# Mutating a minibinder against a periplasmic mercury ion-binding protein

The surface this binder covers on the periplasmic mercury ion-binding protein of Pseudomonadota has two parts. One is a helix with a hydrophobic patch bordered by lysines. The other is a neighboring strand and loop carrying a tyrosine and acidic side chains.

Target sequence: MKQLFLTTMLAIGVAAAQAAPQTVTLDVPGMTCAACPITVKKAISKVEGVNKVDVSYEKRQAVVTFDDAKATVQKLTQATENAGYPSTVKR

Starting 69-residue minibinder: SDFVDRLYDKLFDKLVKNKGKSKKALKKIIKDFKKYVDKQAKAEADDDDDKDDVEDFKKFLEQLADDLS

Predicted structure:
Amino acid sequence: MKQLFLTTMLAIGVAAAQAAPQTVTLDVPGMTCAACPITVKKAISKVEGVNKVDVSYEKRQAVVTFDDAKATVQKLTQATENAGYPSTVKR
Amino acid sequence: SDFVDRLYDKLFDKLVKNKGKSKKALKKIIKDFKKYVDKQAKAEADDDDDKDDVEDFKKFLEQLADDLS
């Protein structure tokens, strides 16, 4: 009984951890300087659940891979806005 | 980690100090900074988490330099 209960709880936890990561592209038009991408990348990376942040200075975009159980697109855009770089979701 | 955070801050300061220089000059600054990171990472980054963060930071440097081409 006790060991079966413990095993069942672990199996449930593993299933929850199998949610696929999400990827979003943010337009960040305010990245007009070569140092600007640093601030944007740091701001997004601090959001809990963010796995990867790829910033393109040339395109003025940030491509973010995140765990949608921990983060939302709104939290991502709020983080860039709070850092001084308002962003919008592309698509 | 504190080590990689200091790398971000140092790069930021270097690029701000050199604001207004040509794209070619900024690209050289970033390329030279990547060499500096390689030396510092060998001396200081023994933690697996630091190694992953350094590798991500080096990819960021490469992308930023390519964007200035």

The binder's first helix lies against target Ala35, Ile38, Lys41 and Lys42, while its third reaches from the same target helix to Tyr57 and Glu58. All structures and binding effects here are computed, not measured. Each round mutates the running best, initially the starting design.

## Round 1: Lys34Ala and Gln63Lys

Binder Lys34, in helix 2, has no lasting contact with the target, and Gln63, in helix 3, grazes target Val55. With both mutations made, binding would be expected to improve.

The new alanine stays off the interface, while Lys63 rests against target Ser56. A positive charge plausibly suits this acidic neighborhood, though neither mutation is tested alone. Both are carried forward.

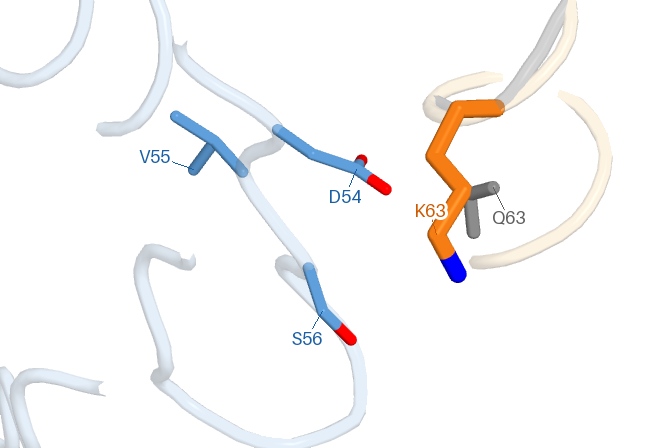
Gln63Lys beside target Asp54, Val55 and Ser56, with the old side chain gray, the new one orange and target residues blue. Dashes in these pictures mark polar contacts in a single prediction; the description keeps to bonds found in a majority of the models.

## Round 2: Tyr8Phe and Lys63Glu

Binder Tyr8, in helix 1, lies against target Ile38, Lys41 and Lys42, and Lys63 meets target Ser56. Computed against the running best, the pair is strongly negative for binding.

The variant cannot be placed reliably on the target. Losing the tyrosine hydroxyl may matter, as may putting a negative charge near target Asp54.

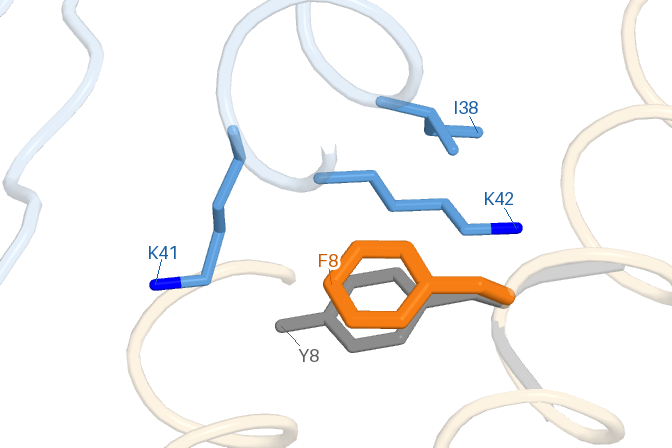
Tyr8Phe, overlaid on the earlier pose, with target Ile38, Lys41 and Lys42.

## Round 3: Lys10Glu and Phe60Met

Binder Lys10, in helix 1, lacks a steady partner, whereas Phe60, in helix 3, covers target Pro37, Ile38 and Lys41. The sequence containing both mutations is predicted to bind much more loosely.

Glu10 remains off the interface. Met60 keeps target Ile38 and Lys41, but both it and binder Leu64 lose target Pro37. A flexible chain may fill this space less well than a flat ring, although the charge reversal could also contribute.

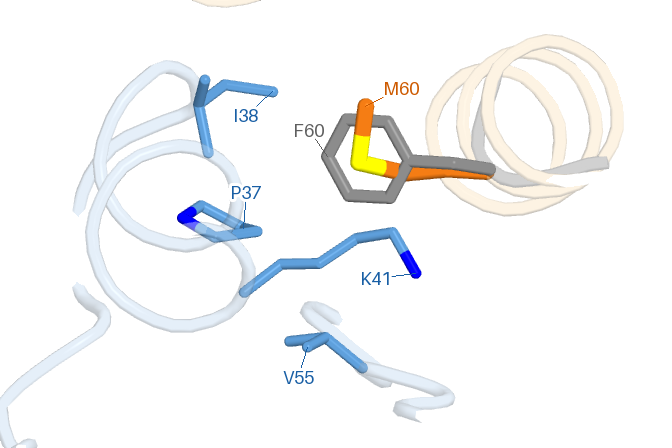
Phe60Met with target Pro37, Ile38, Lys41 and Val55.

## Round 4: Leu64Phe and Asp67Thr

In helix 3, binder Leu64 touches target Pro37 and Tyr57, while Asp67 lies against target Tyr57 and Glu58 and hydrogen-bonds to their backbone. For this variant, we'd expect far weaker binding than the running best's.

Phe64 meets target Pro37 and Ile38, Thr67 has no lasting contact, and Lys63 leaves target Ser56. New contacts, including a salt bridge from binder Asp5 to target Lys46, apparently cannot replace the hold on the loop.

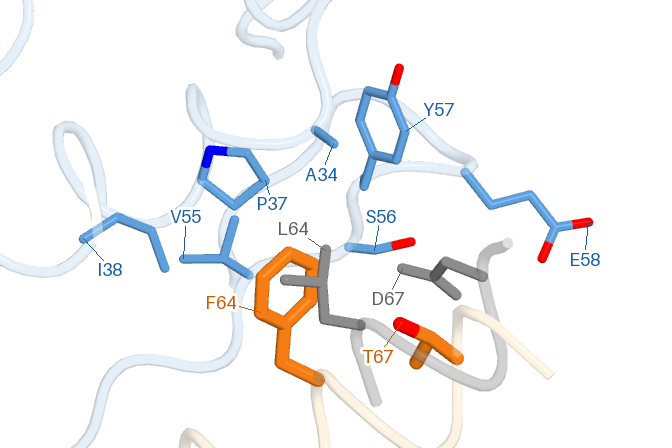
Leu64Phe and Asp67Thr with target residues including Pro37, Ile38, Tyr57 and Glu58.

## Round 5: Tyr8Asn and Asp67Ser

Binder Tyr8 spans target Ile38, Lys41 and Lys42, and Asp67 bonds to the target loop's backbone. After these mutations, the binder is predicted to bind far more loosely.

Asn8 only brushes target Ile38 and Lys42, and Ser67 touches target Tyr57 without the hydrogen bonds. The smaller side chains seem to weaken both ends of the interface, despite a new salt bridge from binder Lys63 to target Asp54.

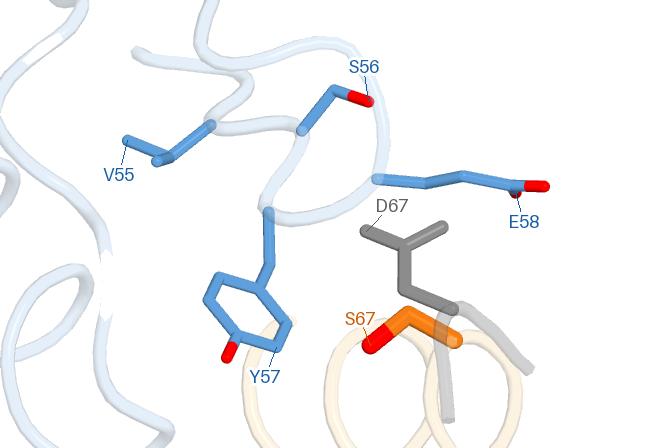
Asp67Ser with target Val55, Ser56, Tyr57 and Glu58.

## Round 6: Phe60Ile and Asp67Pro

Binder Phe60 sits on the target's hydrophobic patch, and Asp67 holds the loop. If both were replaced this way, we'd expect binding to be severely compromised.

No dependable arrangement of the complex emerges. Proline lacks the amide hydrogen a helix uses and may distort helix 3, while isoleucine offers less surface than phenylalanine.

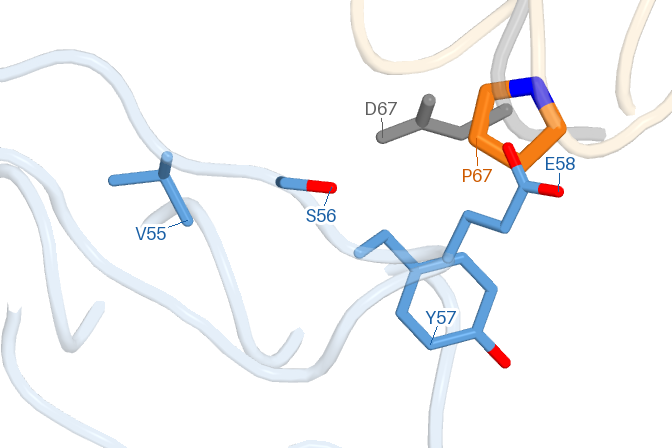
Asp67Pro, overlaid on the earlier pose, with target Val55 through Glu58.

## Round 7: Tyr8Asp and Asp56Gln

Binder Tyr8 and Asp56 both engage target Lys41, the first by packing and the second, from helix 3, by a salt bridge. The computed outcome is negative for binding relative to the running best.

Asp8 touches target Ile38 and takes over the salt bridge, while Gln56 hydrogen-bonds to the backbone of target Asn51. These polar contacts may only partly repay the loss of the ring.

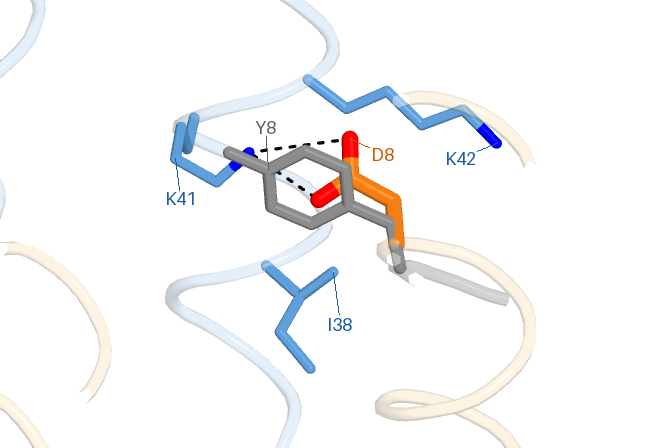
Tyr8Asp with target Ile38, Lys41 and Lys42.

## Round 8: Phe60Tyr and Lys63Leu

Binder Phe60 contacts target Pro37, Ile38 and Lys41, and Lys63 contacts target Ser56. The mutated sequence is predicted to bind much less tightly.

Its placement is too uncertain to read contacts from. A hydroxyl could be costly to bury against the hydrophobic patch, and leucine cannot complement the strand's negative charge.

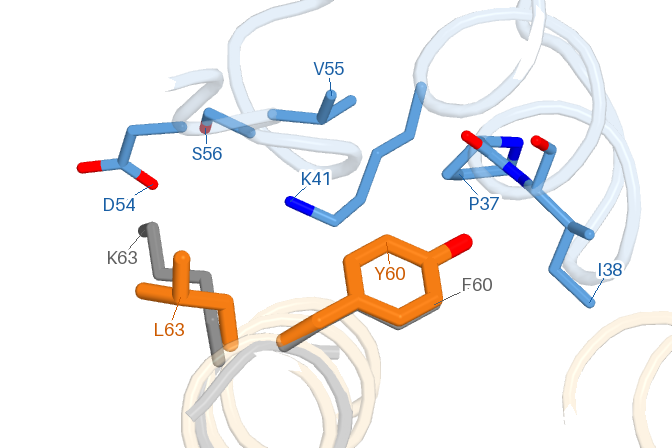
Phe60Tyr and Lys63Leu, overlaid on the earlier pose, with target Pro37, Ile38, Lys41 and Asp54 through Ser56.

## Round 9: Lys63His and Leu68Ser

Binder Lys63 rests on target Ser56, and Leu68, near the end of helix 3, on target Tyr57. We'd expect this variant to bind far more weakly than the running best.

The modelled complex is unreliable, so contacts offer no explanation. Serine may be too small and polar for the tyrosine ring, and histidine is shorter than lysine and mostly uncharged.

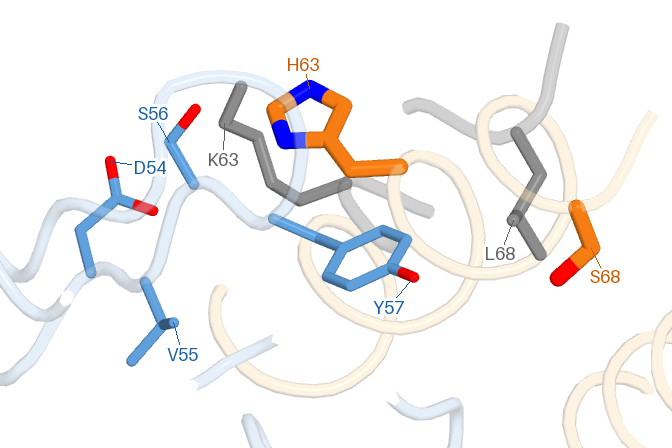
Lys63His and Leu68Ser with target Asp54 through Tyr57.

## Round 10: Lys63His and Leu68Met

The same binder residues, partners of target Ser56 and Tyr57, change again, now with methionine at 68. Afterward, the binder is predicted to hold much more loosely.

Met68 reaches target Ala34 and Tyr57, but His63 only skims target Asp54, and binder Leu64 loses target Tyr57. Histidine is common to this round and the previous one, which casts suspicion on it without isolating it.

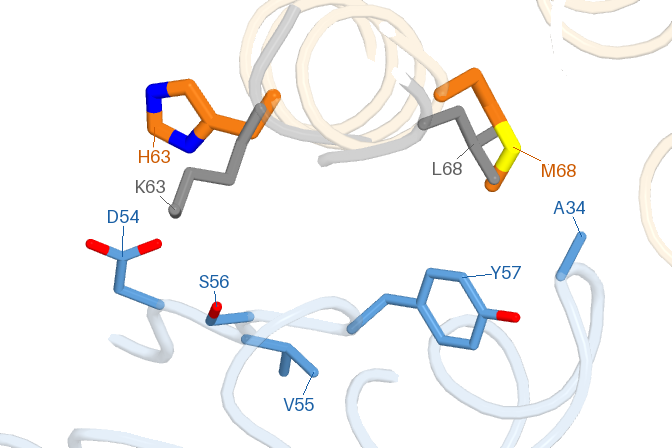
Lys63His and Leu68Met with target Ala34 and Asp54 through Tyr57.

## Round 11: Phe12Tyr and Leu68Val

Binder Phe12, in helix 1, covers target Ala35 and Ile38, and Leu68 touches target Tyr57. If these mutations were made, binding would be expected to stay about the same.

Both new residues keep the old partners, suggesting that these positions tolerate conservative changes. Neither is carried forward, so the running best remains the round 1 design.

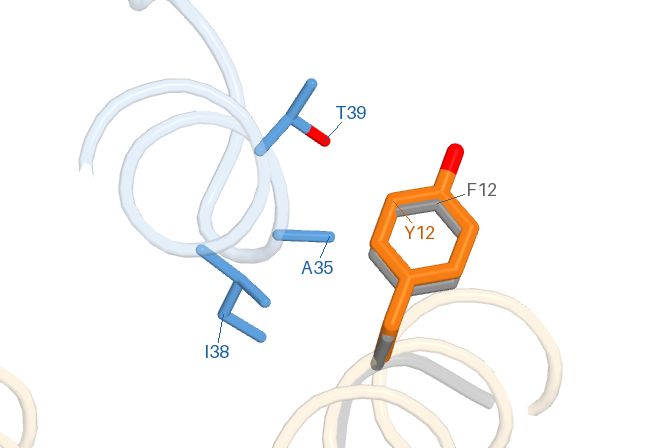
Phe12Tyr with target Ala35, Ile38 and Thr39.

## Round 12: Leu64Asn and Asp67Glu

Binder Leu64 lies against target Pro37 and Tyr57, and Asp67 bonds to the backbone of target Tyr57 and Glu58. Against the running best, the computed effect on binding is sharply negative.

Glu67 keeps those bonds and adds one to target Ser56. Asn64, however, scarcely reaches target Ala34 and Pro37, and binder Tyr8 and Phe12 both lose target Ile38. Lost hydrophobic packing probably outweighs the added polar contacts, which include salt bridges to target Lys46 and Asp54.

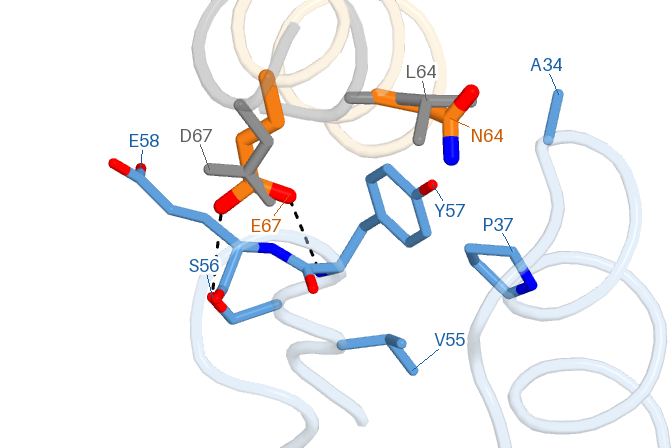
Asp67Glu and Leu64Asn with target Ala34, Pro37 and Val55 through Glu58.

## Round 13: Leu64Glu and Leu68Val

Both binder leucines touch target Tyr57, and Leu64 also meets target Pro37. The sequence carrying this pair is predicted to bind far more loosely.

No trustworthy binding geometry is found. Since Leu68Val is tolerated in round 11, the likelier cause is the charge that Glu64 brings to a nonpolar contact.

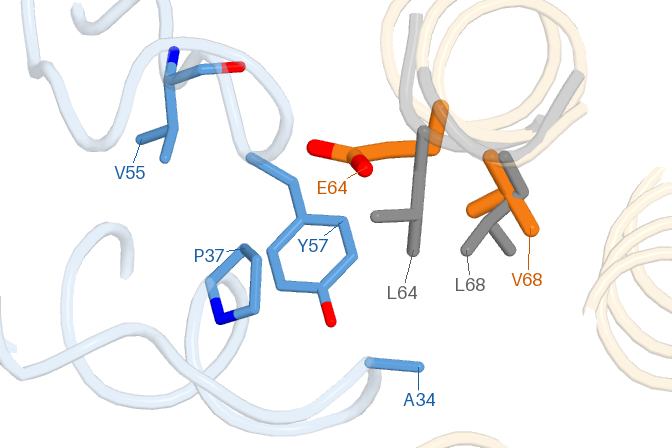
Leu64Glu and Leu68Val, overlaid on the earlier pose, with target Ala34, Pro37, Val55 and Tyr57.

## Round 14: Tyr8Trp and Leu15Asp

In helix 1, binder Tyr8 covers target Ile38, Lys41 and Lys42, and Leu15 covers target Ala34 and Ala35. Here we'd expect binding much weaker than the running best's.

The binder's position on the target is unresolved. Aspartate would plausibly pay to shed water beside two alanines, though this round alone cannot separate that from the tryptophan's effect.

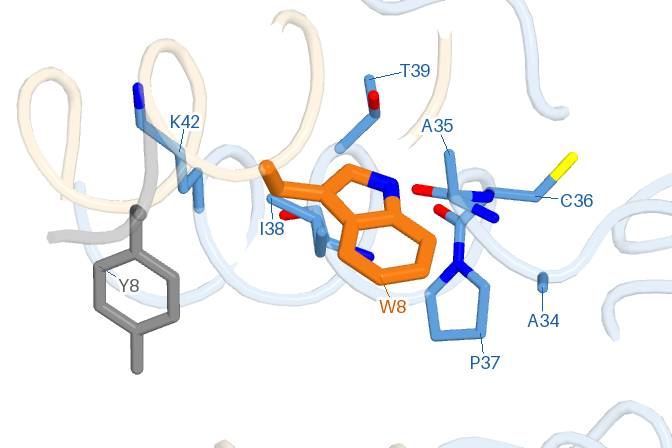
Tyr8Trp, overlaid on the earlier pose, with target Ala34 through Thr39 and Lys42.

## Round 15: Tyr8Gln and Leu68Phe

Binder Tyr8 meets target Ile38 and the two nearby lysines, and Leu68 meets target Tyr57. After both mutations, the binder is predicted to bind more loosely.

Gln8 keeps only target Ile38. Phe68 touches target Ala34 and Tyr57, while binder Leu64 loses that tyrosine. Reduced packing at 8 and 64 may explain the decline, even though Lys63 gains a salt bridge to target Asp54.

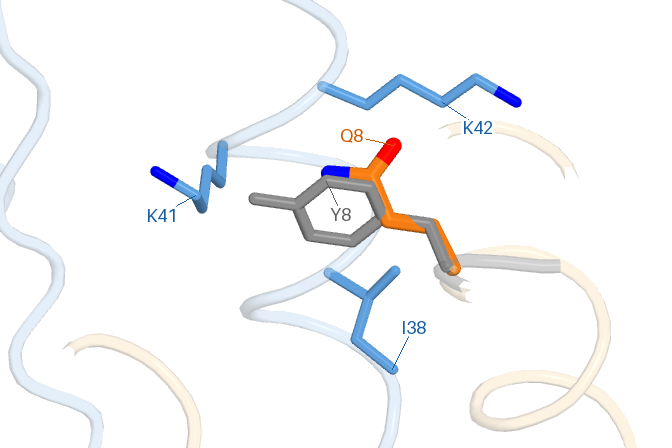
Tyr8Gln with target Ile38, Lys41 and Lys42.

## Round 16: Asp9Glu and Asp67Pro

Binder Asp9, in helix 1, forms a salt bridge with target Lys42, and Asp67 hydrogen-bonds to the target loop. Making these mutations would be expected to harm binding greatly.

The prediction settles on no credible complex. Glutamate preserves the charge at 9, so proline, shared with round 6 and unable to make aspartate's side-chain bonds, is the stronger suspect.

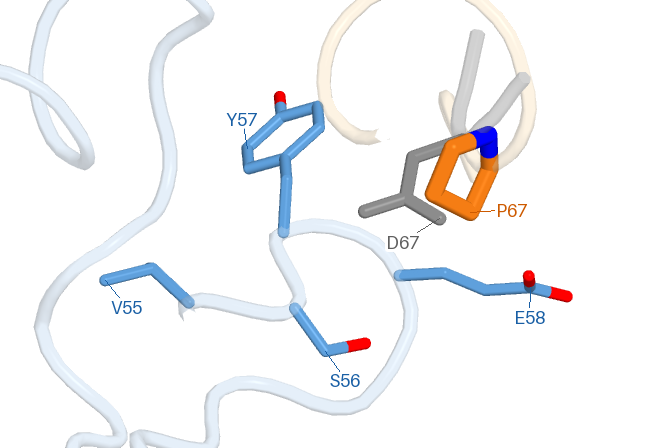
Asp67Pro, superimposed on the earlier pose, with target Val55 through Glu58.

## Round 17: Tyr8Trp and Asp67Glu

Binder Tyr8 lies on target Ile38, Lys41 and Lys42, and Asp67 bonds to the backbone of target Tyr57 and Glu58. Computed against the running best, the outcome is positive for binding.

Trp8 covers target Ile38 and Lys41. Glu67 hydrogen-bonds to target Ser56 and the Tyr57 backbone, though it remains near the like charge of target Glu58. Binder Lys63 now lies along target Asp54, Val55 and Ser56, forming a salt bridge with the aspartate, while Leu64 loses target Pro37.

The broader ring and longer acid may fit their sites better, but their contributions cannot be separated. Both are kept. Their predicted gain together suggests that Leu64Asn and Leu15Asp drive the losses in rounds 12 and 14.

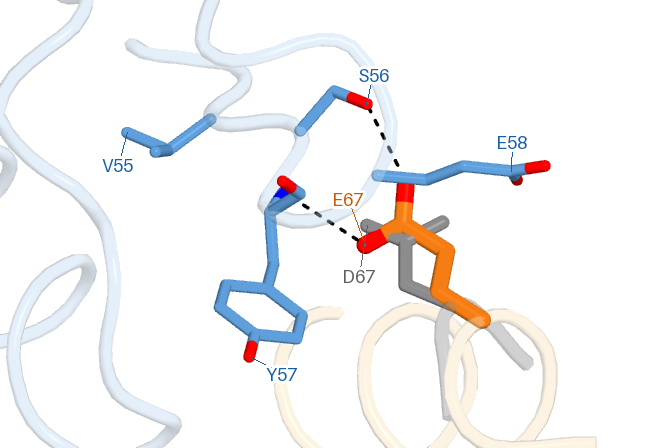
Asp67Glu with target Val55, Ser56, Tyr57 and Glu58.

## Tyr8Trp, Lys34Ala, Gln63Lys and Asp67Glu together

The round 17 design is the best overall. Its interface is modelled with confidence, and it is predicted to bind far better than the start.

Final sequence: SDFVDRLWDKLFDKLVKNKGKSKKALKKIIKDFAKYVDKQAKAEADDDDDKDDVEDFKKFLEKLADELS

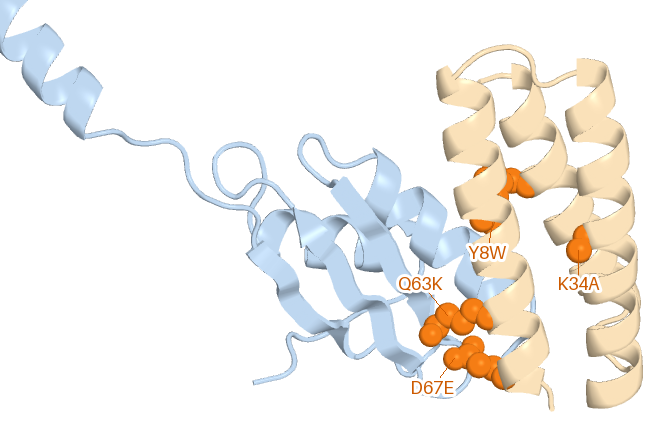
The final complex, with the target pale blue, the binder pale orange and side chains that differ from the start as orange spheres.

## What this target wants from a binder

Over the target helix, the predictions favor a large aromatic residue at binder position 8, phenylalanine at 60, phenylalanine or tyrosine at 12, and nonpolar side chains at 11 and 15. Binder Asp9 and Asp56 border this patch, pairing with target Lys42 and Lys41.

Along the strand and loop, the predictions favor lysine at binder position 63, leucine at 64, a hydrogen-bonding carboxylate at 67, and leucine or valine at 68.

Because the mutations come in pairs, the cautions are inferences. The predictions argue against polar or charged replacements for the leucines at 15, 64 and 68, smaller polar residues at 8, giving up Phe60 or Lys63, and serine, threonine or proline at 67.